# Designing a nanobody against a DUF2963 domain-containing protein

The target is a DUF2963 domain-containing protein from Phytoplasma australiense.

Target sequence: MQKIKKQRNRYAEDIIEYDPTTGNKTKLIRHRRGGSKLFIKEYHPETSNLIQAIYFYPNGTKYVYIYDSQTGRRIKRTIYNKDNTIRHNQHFN

Starting nanobody, numbered sequentially: QVQLQESGGGLVQAGGSLRLSCAASGSLSSTDIVGWYRQAPGKQREFVAISYSTVTYYAGSVKGRFTISRDNAKNTVYLQMNSLEPEDTAVYYCNVNKNVLDYWGQGTQVTVSA

Modelled complex:
Amino acid sequence: MQKIKKQRNRYAEDIIEYDPTTGNKTKLIRHRRGGSKLFIKEYHPETSNLIQAIYFYPNGTKYVYIYDSQTGRRIKRTIYNKDNTIRHNQHFN
Amino acid sequence: QVQLQESGGGLVQAGGSLRLSCAASGSLSSTDIVGWYRQAPGKQREFVAISYSTVTYYAGSVKGRFTISRDNAKNTVYLQMNSLEPEDTAVYYCNVNKNVLDYWGQGTQVTVSA
């Protein structure tokens, strides 16, 4: 059974999911307090490294980052338009 | 590309109930993050409900009165709204996040009269 925790502060409200076996955070969904989505982050249940992040902007643009789950290195950034078409891709060495 | 279409809005007296539907043009899976947001005139869009996997989570102002659900066979998301109050008056938007892609419906108006 997955464990869910919610946290609220002056600026944001978080929904946090934990892996039931390792106890490590696996997903964080952040909303502006009383507002819309700010980001969704996913973490590897064993290493705790960030593996994927989606940042949402008011005009509908989304920045998506992919990371190596073992090293934590940033691999790729994709920028999506509101309609989910790709505006820009960047790979990192 | 997923198209989302909300329906079921309308005018209702305080204390009444409405059920909103959101039809998705593509398949919905249990790992898709589905949600409802609302925007009242002059206010920012605010979170109402979210569901994915076995998770459901509600804004405090609607908890106990609203229930999000889905029927994956019909690719449809629902919001059952009970004990409606004038403060629930807003345009309600369906939201689906499939992996990294984010989809929004056009909204359906809910008006709760005193």

Nothing here is measured: every structure and outcome is a computed prediction.

## Y52E and V55E

In the binder's CDR2, Tyr52 hydrogen-bonds to target Glu17 and rests on Lys27 and Ile29, while Val55 meets target Ile4. Is the Y52E/V55E variant a weaker or stronger partner?

Much weaker, the prediction says, with no reliable pose. Glutamates probably suit these hydrophobic contacts poorly, and target Glu17 may repel them. The start remains the working design.

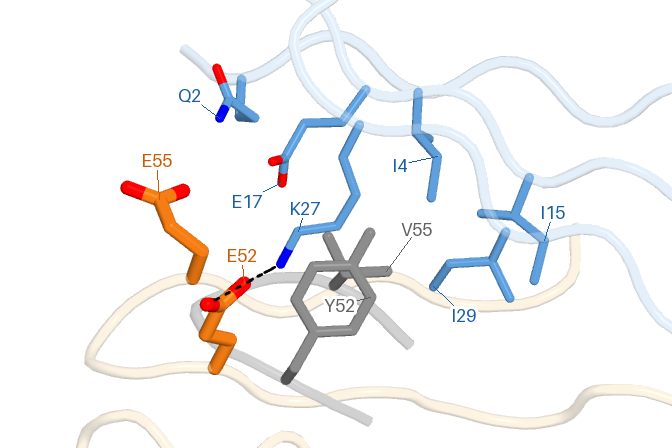
Y52E and V55E near target Ile4, Glu17, Lys27 and Ile29, with old side chains gray, new ones orange and target residues blue. The close-ups each come from a single predicted structure, whose polar contacts are dashed; the text counts only contacts that most of the models share.

## I33N and Y57M

Binder Ile33, in CDR1, grazes target Lys27, Ile29 and Ile40. Binder Tyr57, in CDR2, lies against target Lys6, Glu13 and Ile15, hydrogen-bonding to Glu13. Should I expect I33N with Y57M to change binding?

Yes, greatly for the worse in the model, which finds no convincing pose. Asparagine may be too polar beside the target's isoleucines, though the lost tyrosine could also matter. Neither substitution stays.

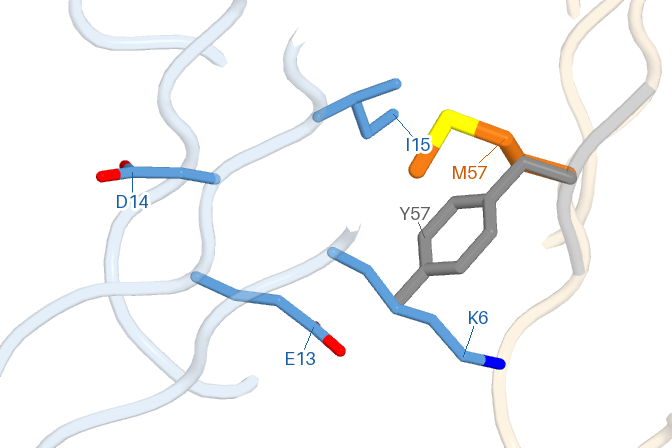
Y57M, overlaid on the earlier pose, near target Glu13 and Ile15.

## I33T and N97D

Like Ile33, the binder's CDR3 residue Asn97 makes only glancing contact, in its case with target Lys37, Ile40, Ile54 and Phe56. Does I33T with N97D leave binding intact?

No, predicted binding suffers badly and the pose becomes uncertain. Both substitutions add polarity beside a largely hydrophobic patch, a plausible cost. Both are dropped.

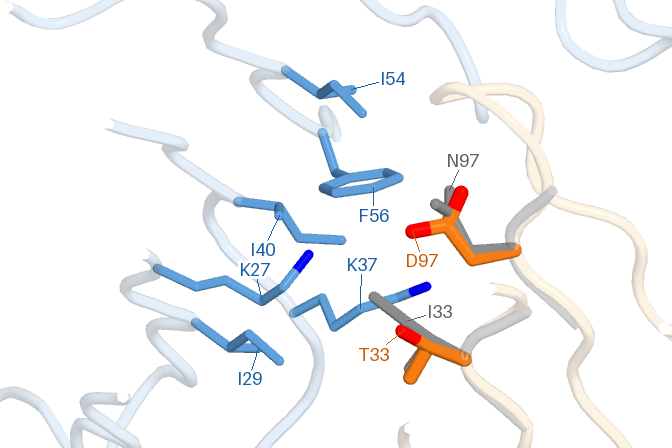
I33T and N97D, overlaid on the earlier pose, near target Ile29, Ile40 and Phe56.

## T54S and T56E

In CDR2, binder Thr54 brushes target Gln2, and binder Thr56 has no lasting contact. Do T54S and T56E make a weaker or stronger partner?

Stronger, it appears from the model. Binder Ser54 has no steady contact, while Glu56 forms a backbone hydrogen bond to target Lys6. That bond may help, as may a negative charge near the lysine. This becomes the working design.

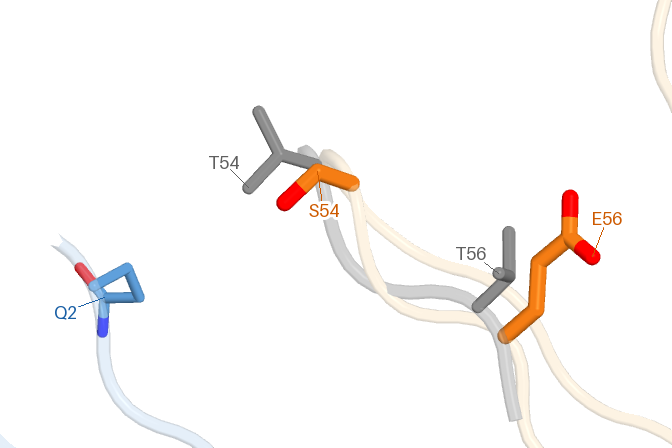
T54S and T56E with target Gln2.

## Y52F, Y57N, Y58S and N97L

Binder Tyr52 and Tyr57 hydrogen-bond to target Glu17 and Glu13 respectively. Binder Tyr58 skims target Arg8, and Asn97 sits loosely by target Phe56. Should I expect Y52F, Y57N, Y58S and N97L to change binding?

Yes, for the better, as computed, and all are carried forward. Binder Phe52 covers target Ile15, Glu17, Lys27 and Ile29, and Leu97 settles on target Phe56. Binder Asn57 meets target Lys6 and Ile15, while Ser58 has no steady partner.

Both tyrosine hydrogen bonds disappear, as does that of binder Glu56, and binder Lys63 comes near the like-charged target Lys6. Better hydrophobic packing may outweigh these costs, but no substitution can be credited alone.

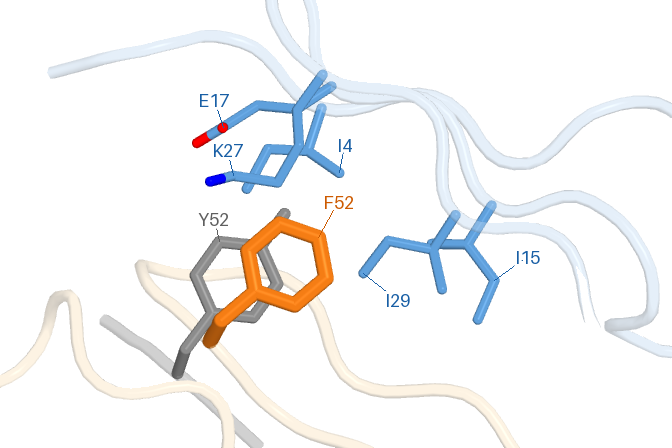
Y52F among target Ile15, Glu17, Lys27 and Ile29.

## I33A and S58K

Binder Ile33 now leans on target Ile40, while Ser58 has no regular contact. Does I33A with S58K leave binding intact?

No, modelled binding is severely impaired. Binder Lys58 gains a backbone hydrogen bond to target Lys6, but Ala33 loses touch with the target, and binder Ile50 leaves target Ile29. Alanine probably leaves a hydrophobic gap. The pair is discarded.

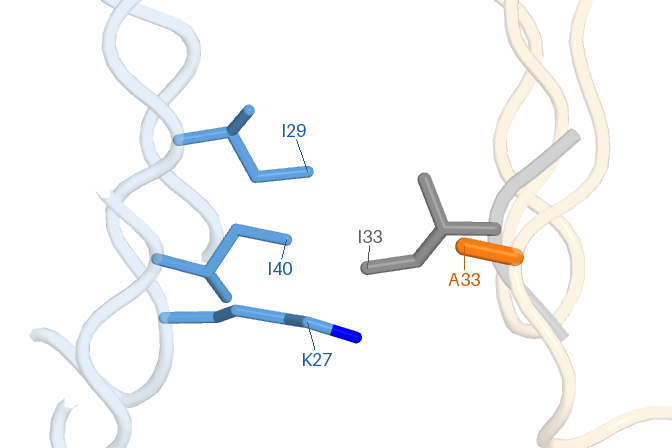
I33A near target Lys27, Ile29 and Ile40.

## I50V and N99W

Binder Ile50, in CDR2, rests on target Ile29, and Asn99, in CDR3, just reaches target Ile54. Is the I50V/N99W variant a weaker or stronger partner?

Weaker, by prediction, so it is set aside. Binder Trp99 hydrogen-bonds to target Gln52 and meets Tyr80, but binder Leu101 loses that tyrosine. Val50 contacts target Ile15 instead of Ile29. The new contacts may not repay those they displace.

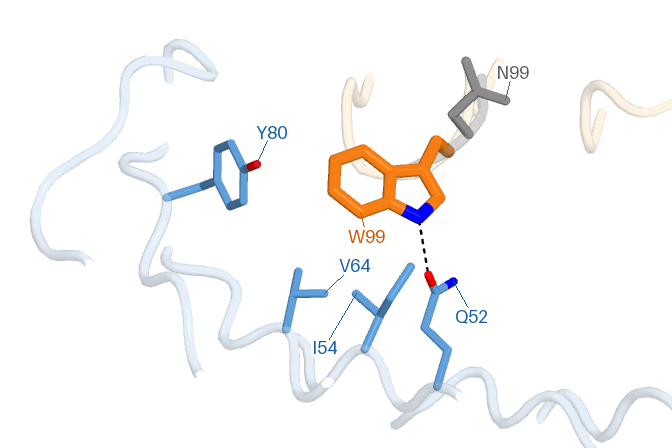
N99W beside target Gln52 and Tyr80.

## I33V, I50P, L101R and Y103K

Binder Ile33 and Ile50 touch target Ile40 and Ile29 respectively. In CDR3, binder Leu101 lies against target Tyr80 and Asn84, and Tyr103 grazes Asn84. Should I expect I33V, I50P, L101R and Y103K to alter binding?

Yes, much for the worse: no dependable pose is predicted. Proline could distort the binder's strand, and the added positive charges may disfavor a lysine-rich surface. None is kept.

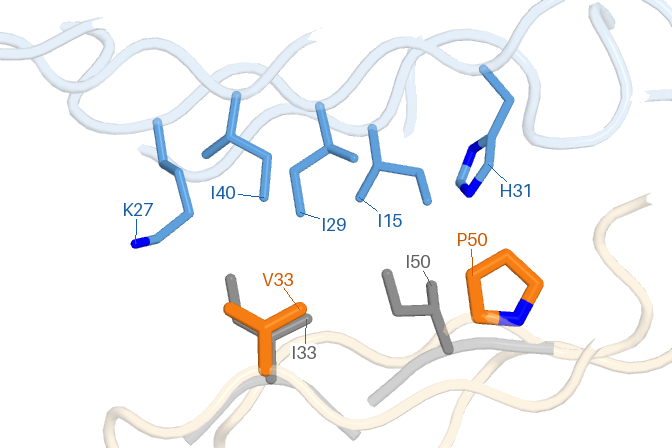
I33V and I50P, overlaid on the earlier pose, near target Ile29 and Ile40.

## S54P, L97V, L101I and Y103L

Binder Leu97 contacts target Phe56, and Leu101 contacts target Tyr80 and Asn84. Binder Ser54 and Tyr103 skim target Gln2 and Asn84 respectively. Does binding survive S54P, L97V, L101I and Y103L intact?

No, it is predicted to fall sharply. Binder Val97 meets target Ile40 instead of Phe56, Pro54 brushes target Glu17, and Ile101 and Leu103 keep their predecessors' partners. Valine may be too short, or proline may strain CDR2, but the contacts do not settle it. The working design stands.

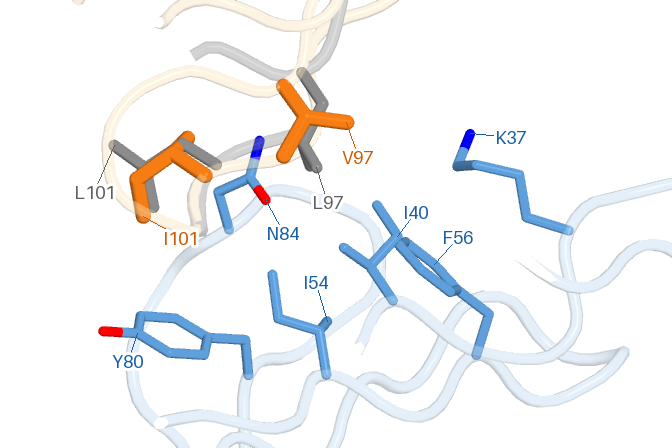
L97V and L101I near target Ile40, Phe56, Tyr80 and Asn84.

## I33V, S53D, S58P and D102T

Binder Asp102, in CDR3, forms a salt bridge with target Lys37, lies against Phe56 and Lys62, and makes a backbone hydrogen bond to Asn84. Binder Ile33 touches target Ile40, Ser53 grazes target Glu17, and Ser58 has no steady contact. Do I33V, S53D, S58P and D102T make a weaker or stronger partner?

Far weaker, it appears, with no credible computed pose. Threonine cannot form the salt bridge, and binder Asp53 may repel target Glu17. The set is rejected.

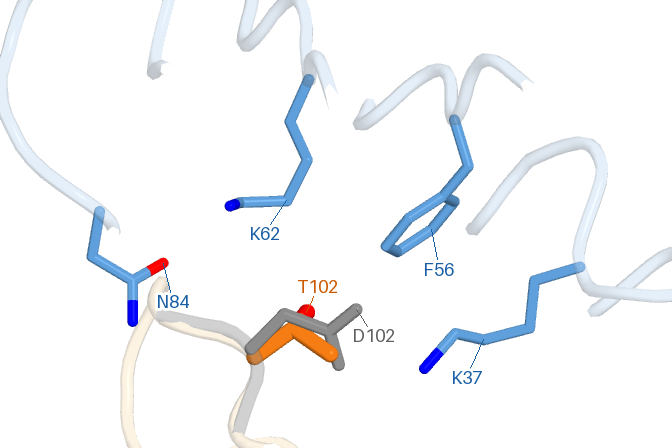
D102T, overlaid on the earlier pose, near target Lys37, Phe56 and Lys62.

## F52L and L97R

Binder Phe52 spans target Ile15, Glu17, Lys27 and Ile29, and Leu97 sits on target Phe56. Should I expect F52L with L97R to change binding?

Yes, drastically for the worse in the model, leaving the pose unresolved. Leucine lacks the ring's broad face, and arginine would bring positive charge near target Lys37. Either could be responsible, and neither is retained.

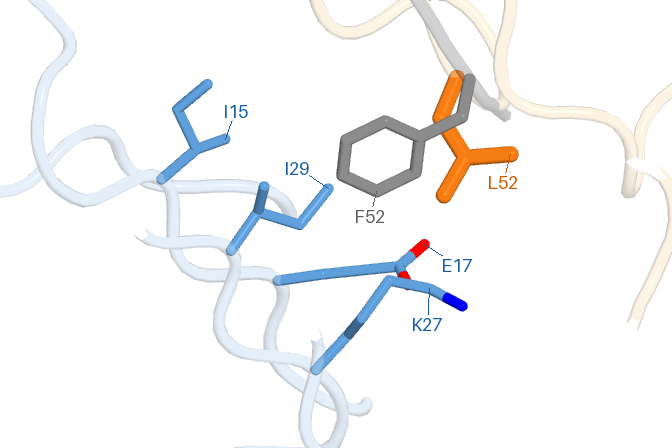
F52L, overlaid on the earlier pose, near target Ile15, Glu17, Lys27 and Ile29.

## L101M and D102N

Binder Leu101 meets target Tyr80 and Asn84, and Asp102 pairs with target Lys37. Does L101M with D102N leave binding intact?

No, expected binding drops steeply, with no trustworthy pose. Asparagine has aspartate's shape without its charge, suggesting that the salt bridge matters, although methionine may share the blame. The working design is unchanged.

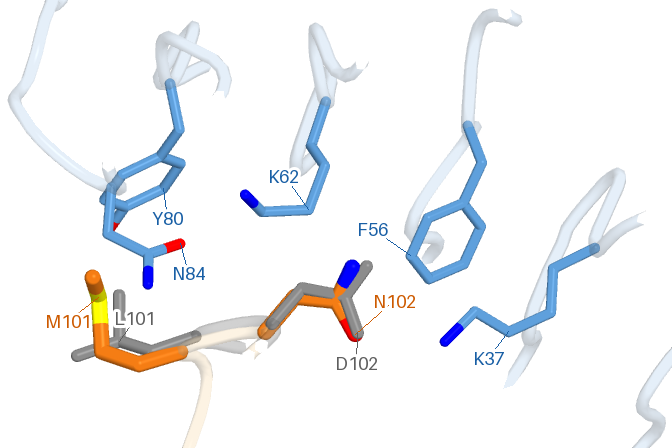
L101M and D102N, overlaid on the earlier pose, near target Lys37, Tyr80 and Asn84.

## I50T and Y103W

Binder Ile50 rests on target Ile29, and Tyr103 makes slight contact with target Asn84. Is the I50T/Y103W variant a weaker or stronger partner?

Much weaker, as modelled. Binder Trp103 sits more firmly on target Asn84, but Thr50 loses target Ile29 and only brushes Ile15. A smaller, more polar side chain probably fills this hydrophobic spot poorly. Both are dropped.

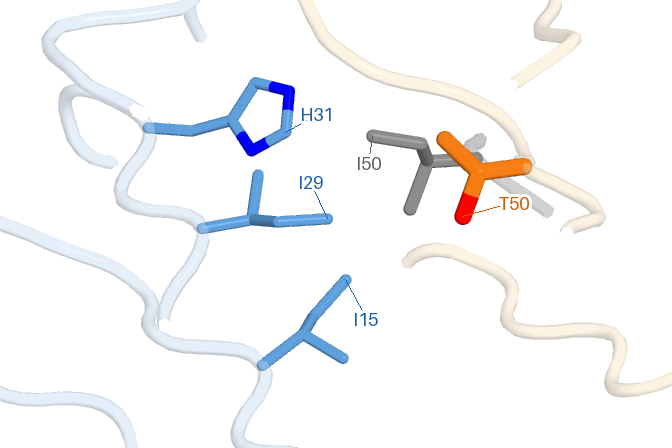
I50T near target Ile15, Ile29 and His31.

## N57R and L97I

Binder Asn57 touches target Lys6 and Ile15, and Leu97 touches target Phe56. Should I expect N57R with L97I to change binding?

Yes, for the better, the prediction says, giving a new working design. Binder Ile97 contacts both target Lys37 and Phe56, while Arg57 keeps Ile15. In the binder's framework, Gln44 gains a hydrogen bond to the backbone of target Gly34, and Phe47 reaches target Ile15.

Binder Val55 leaves target Ile4, and binder Lys63 is no longer near target Lys6. A slightly reseated binder with less repulsion may explain the gain.

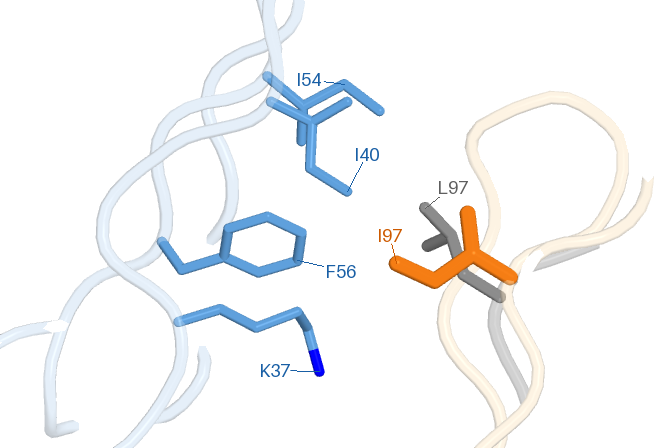
L97I among target Lys37, Ile40, Ile54 and Phe56.

## I33M and F52V

Binder Ile33 now touches target Ile29 and Ile40, and Phe52 still covers target Ile15, Glu17, Lys27 and Ile29. Does I33M with F52V leave binding intact?

No, computed binding is greatly weakened. Binder Met33 keeps its partners and adds target Lys37, but Val52 only skims target Glu17 and Lys27, and binder Gln44 loses its hydrogen bond. The missing ring seems the likelier cause. Neither substitution is adopted.

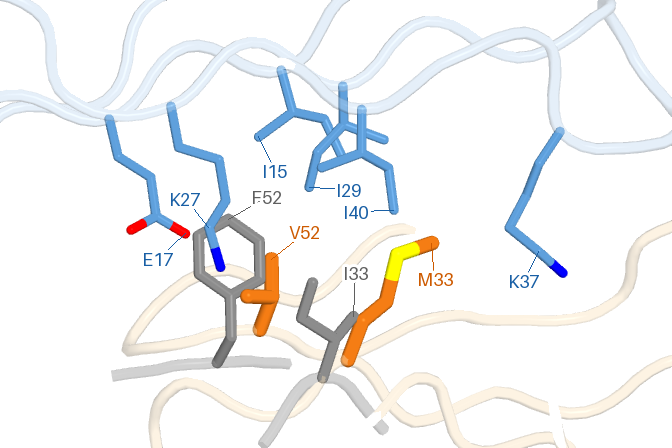
I33M and F52V near target Ile15, Lys27, Ile29 and Ile40.

## V100N and D102Q

In CDR3, binder Val100 nestles against target Ile54, Val64 and Tyr80, and Asp102 pairs with target Lys37. Is the V100N/D102Q variant a weaker or stronger partner?

Far weaker, it appears, and no reliable pose is predicted. The pair puts an amide in a hydrophobic patch and removes the salt bridge, both likely costs. It is set aside.

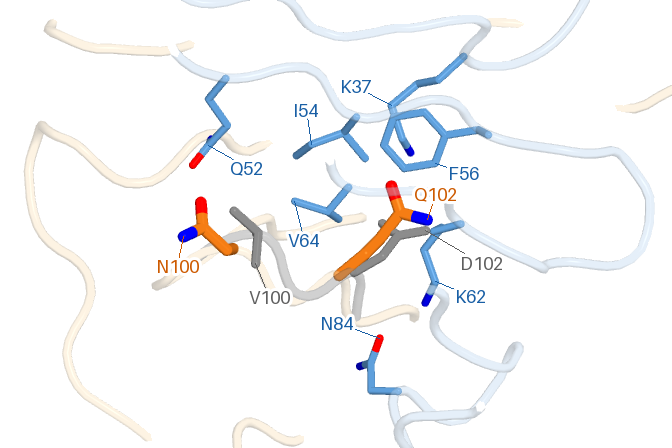
V100N and D102Q, overlaid on the earlier pose, near target Lys37, Ile54 and Val64.

## D102N and Y103P

Binder Asp102 engages target Lys37, Phe56, Lys62 and Asn84, while Tyr103 grazes Asn84. Should I expect D102N with Y103P to change binding?

Yes, much for the worse in the model, which cannot place the binder with confidence. The lost charge is again a suspect, and proline may also bend CDR3 unfavorably. Neither is kept.

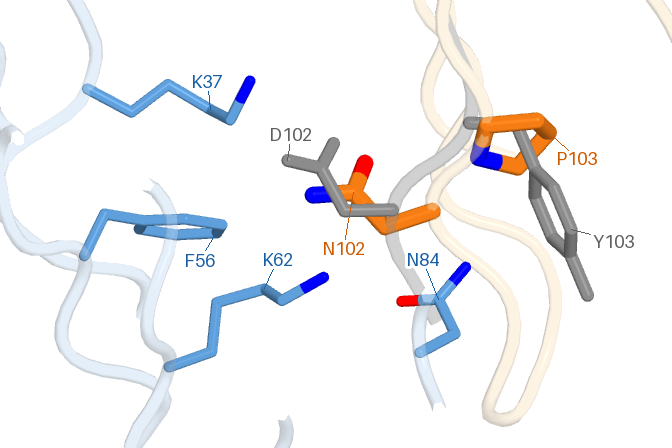
D102N and Y103P, overlaid on the earlier pose, near target Lys37, Lys62 and Asn84.

## What does this target want from a binder?

The best design comes from the N57R/L97I step and also carries Y52F, T54S, T56E and Y58S. It is predicted to bind far better than the start, with a confidently modelled interface.

Final sequence: QVQLQESGGGLVQAGGSLRLSCAASGSLSSTDIVGWYRQAPGKQREFVAISFSSVERSAGSVKGRFTISRDNAKNTVYLQMNSLEPEDTAVYYCNVIKNVLDYWGQGTQVTVSA

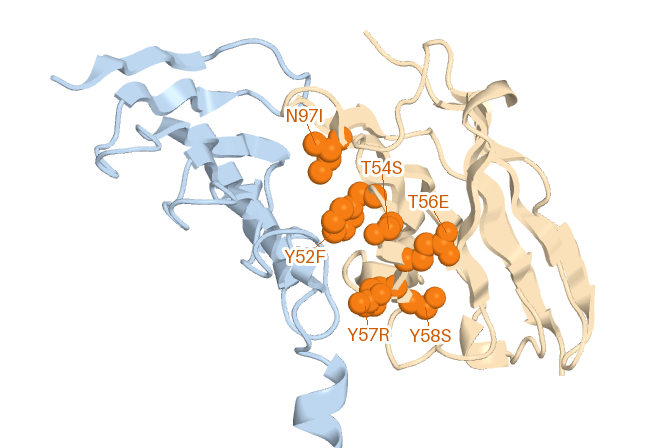
The final complex, with the target pale blue, the binder pale orange and side chains that differ from the start as orange spheres.

The predictions favor hydrophobic cover for the target's strands: binder Ile33, Ile50 and an aromatic ring at 52 over target Ile15, Ile29 and Ile40. In CDR3, they favor isoleucine or leucine at 97 against target Phe56, with Val100 and Leu101 around target Tyr80.

They also favor keeping binder Asp102 and Asn95 paired with target Lys37, and framework Tyr37, Gln44, Arg45 and Phe47 against target His31 and the Gly34–Ser36 loop. Binder positions 54 and 56–58 appear more tolerant.

Since substitutions always come in groups, individual effects remain inferences. Still, the predictions argue against smaller, polar or charged residues at the hydrophobic positions, against removing the charge at binder position 102, and against introducing prolines near the interface.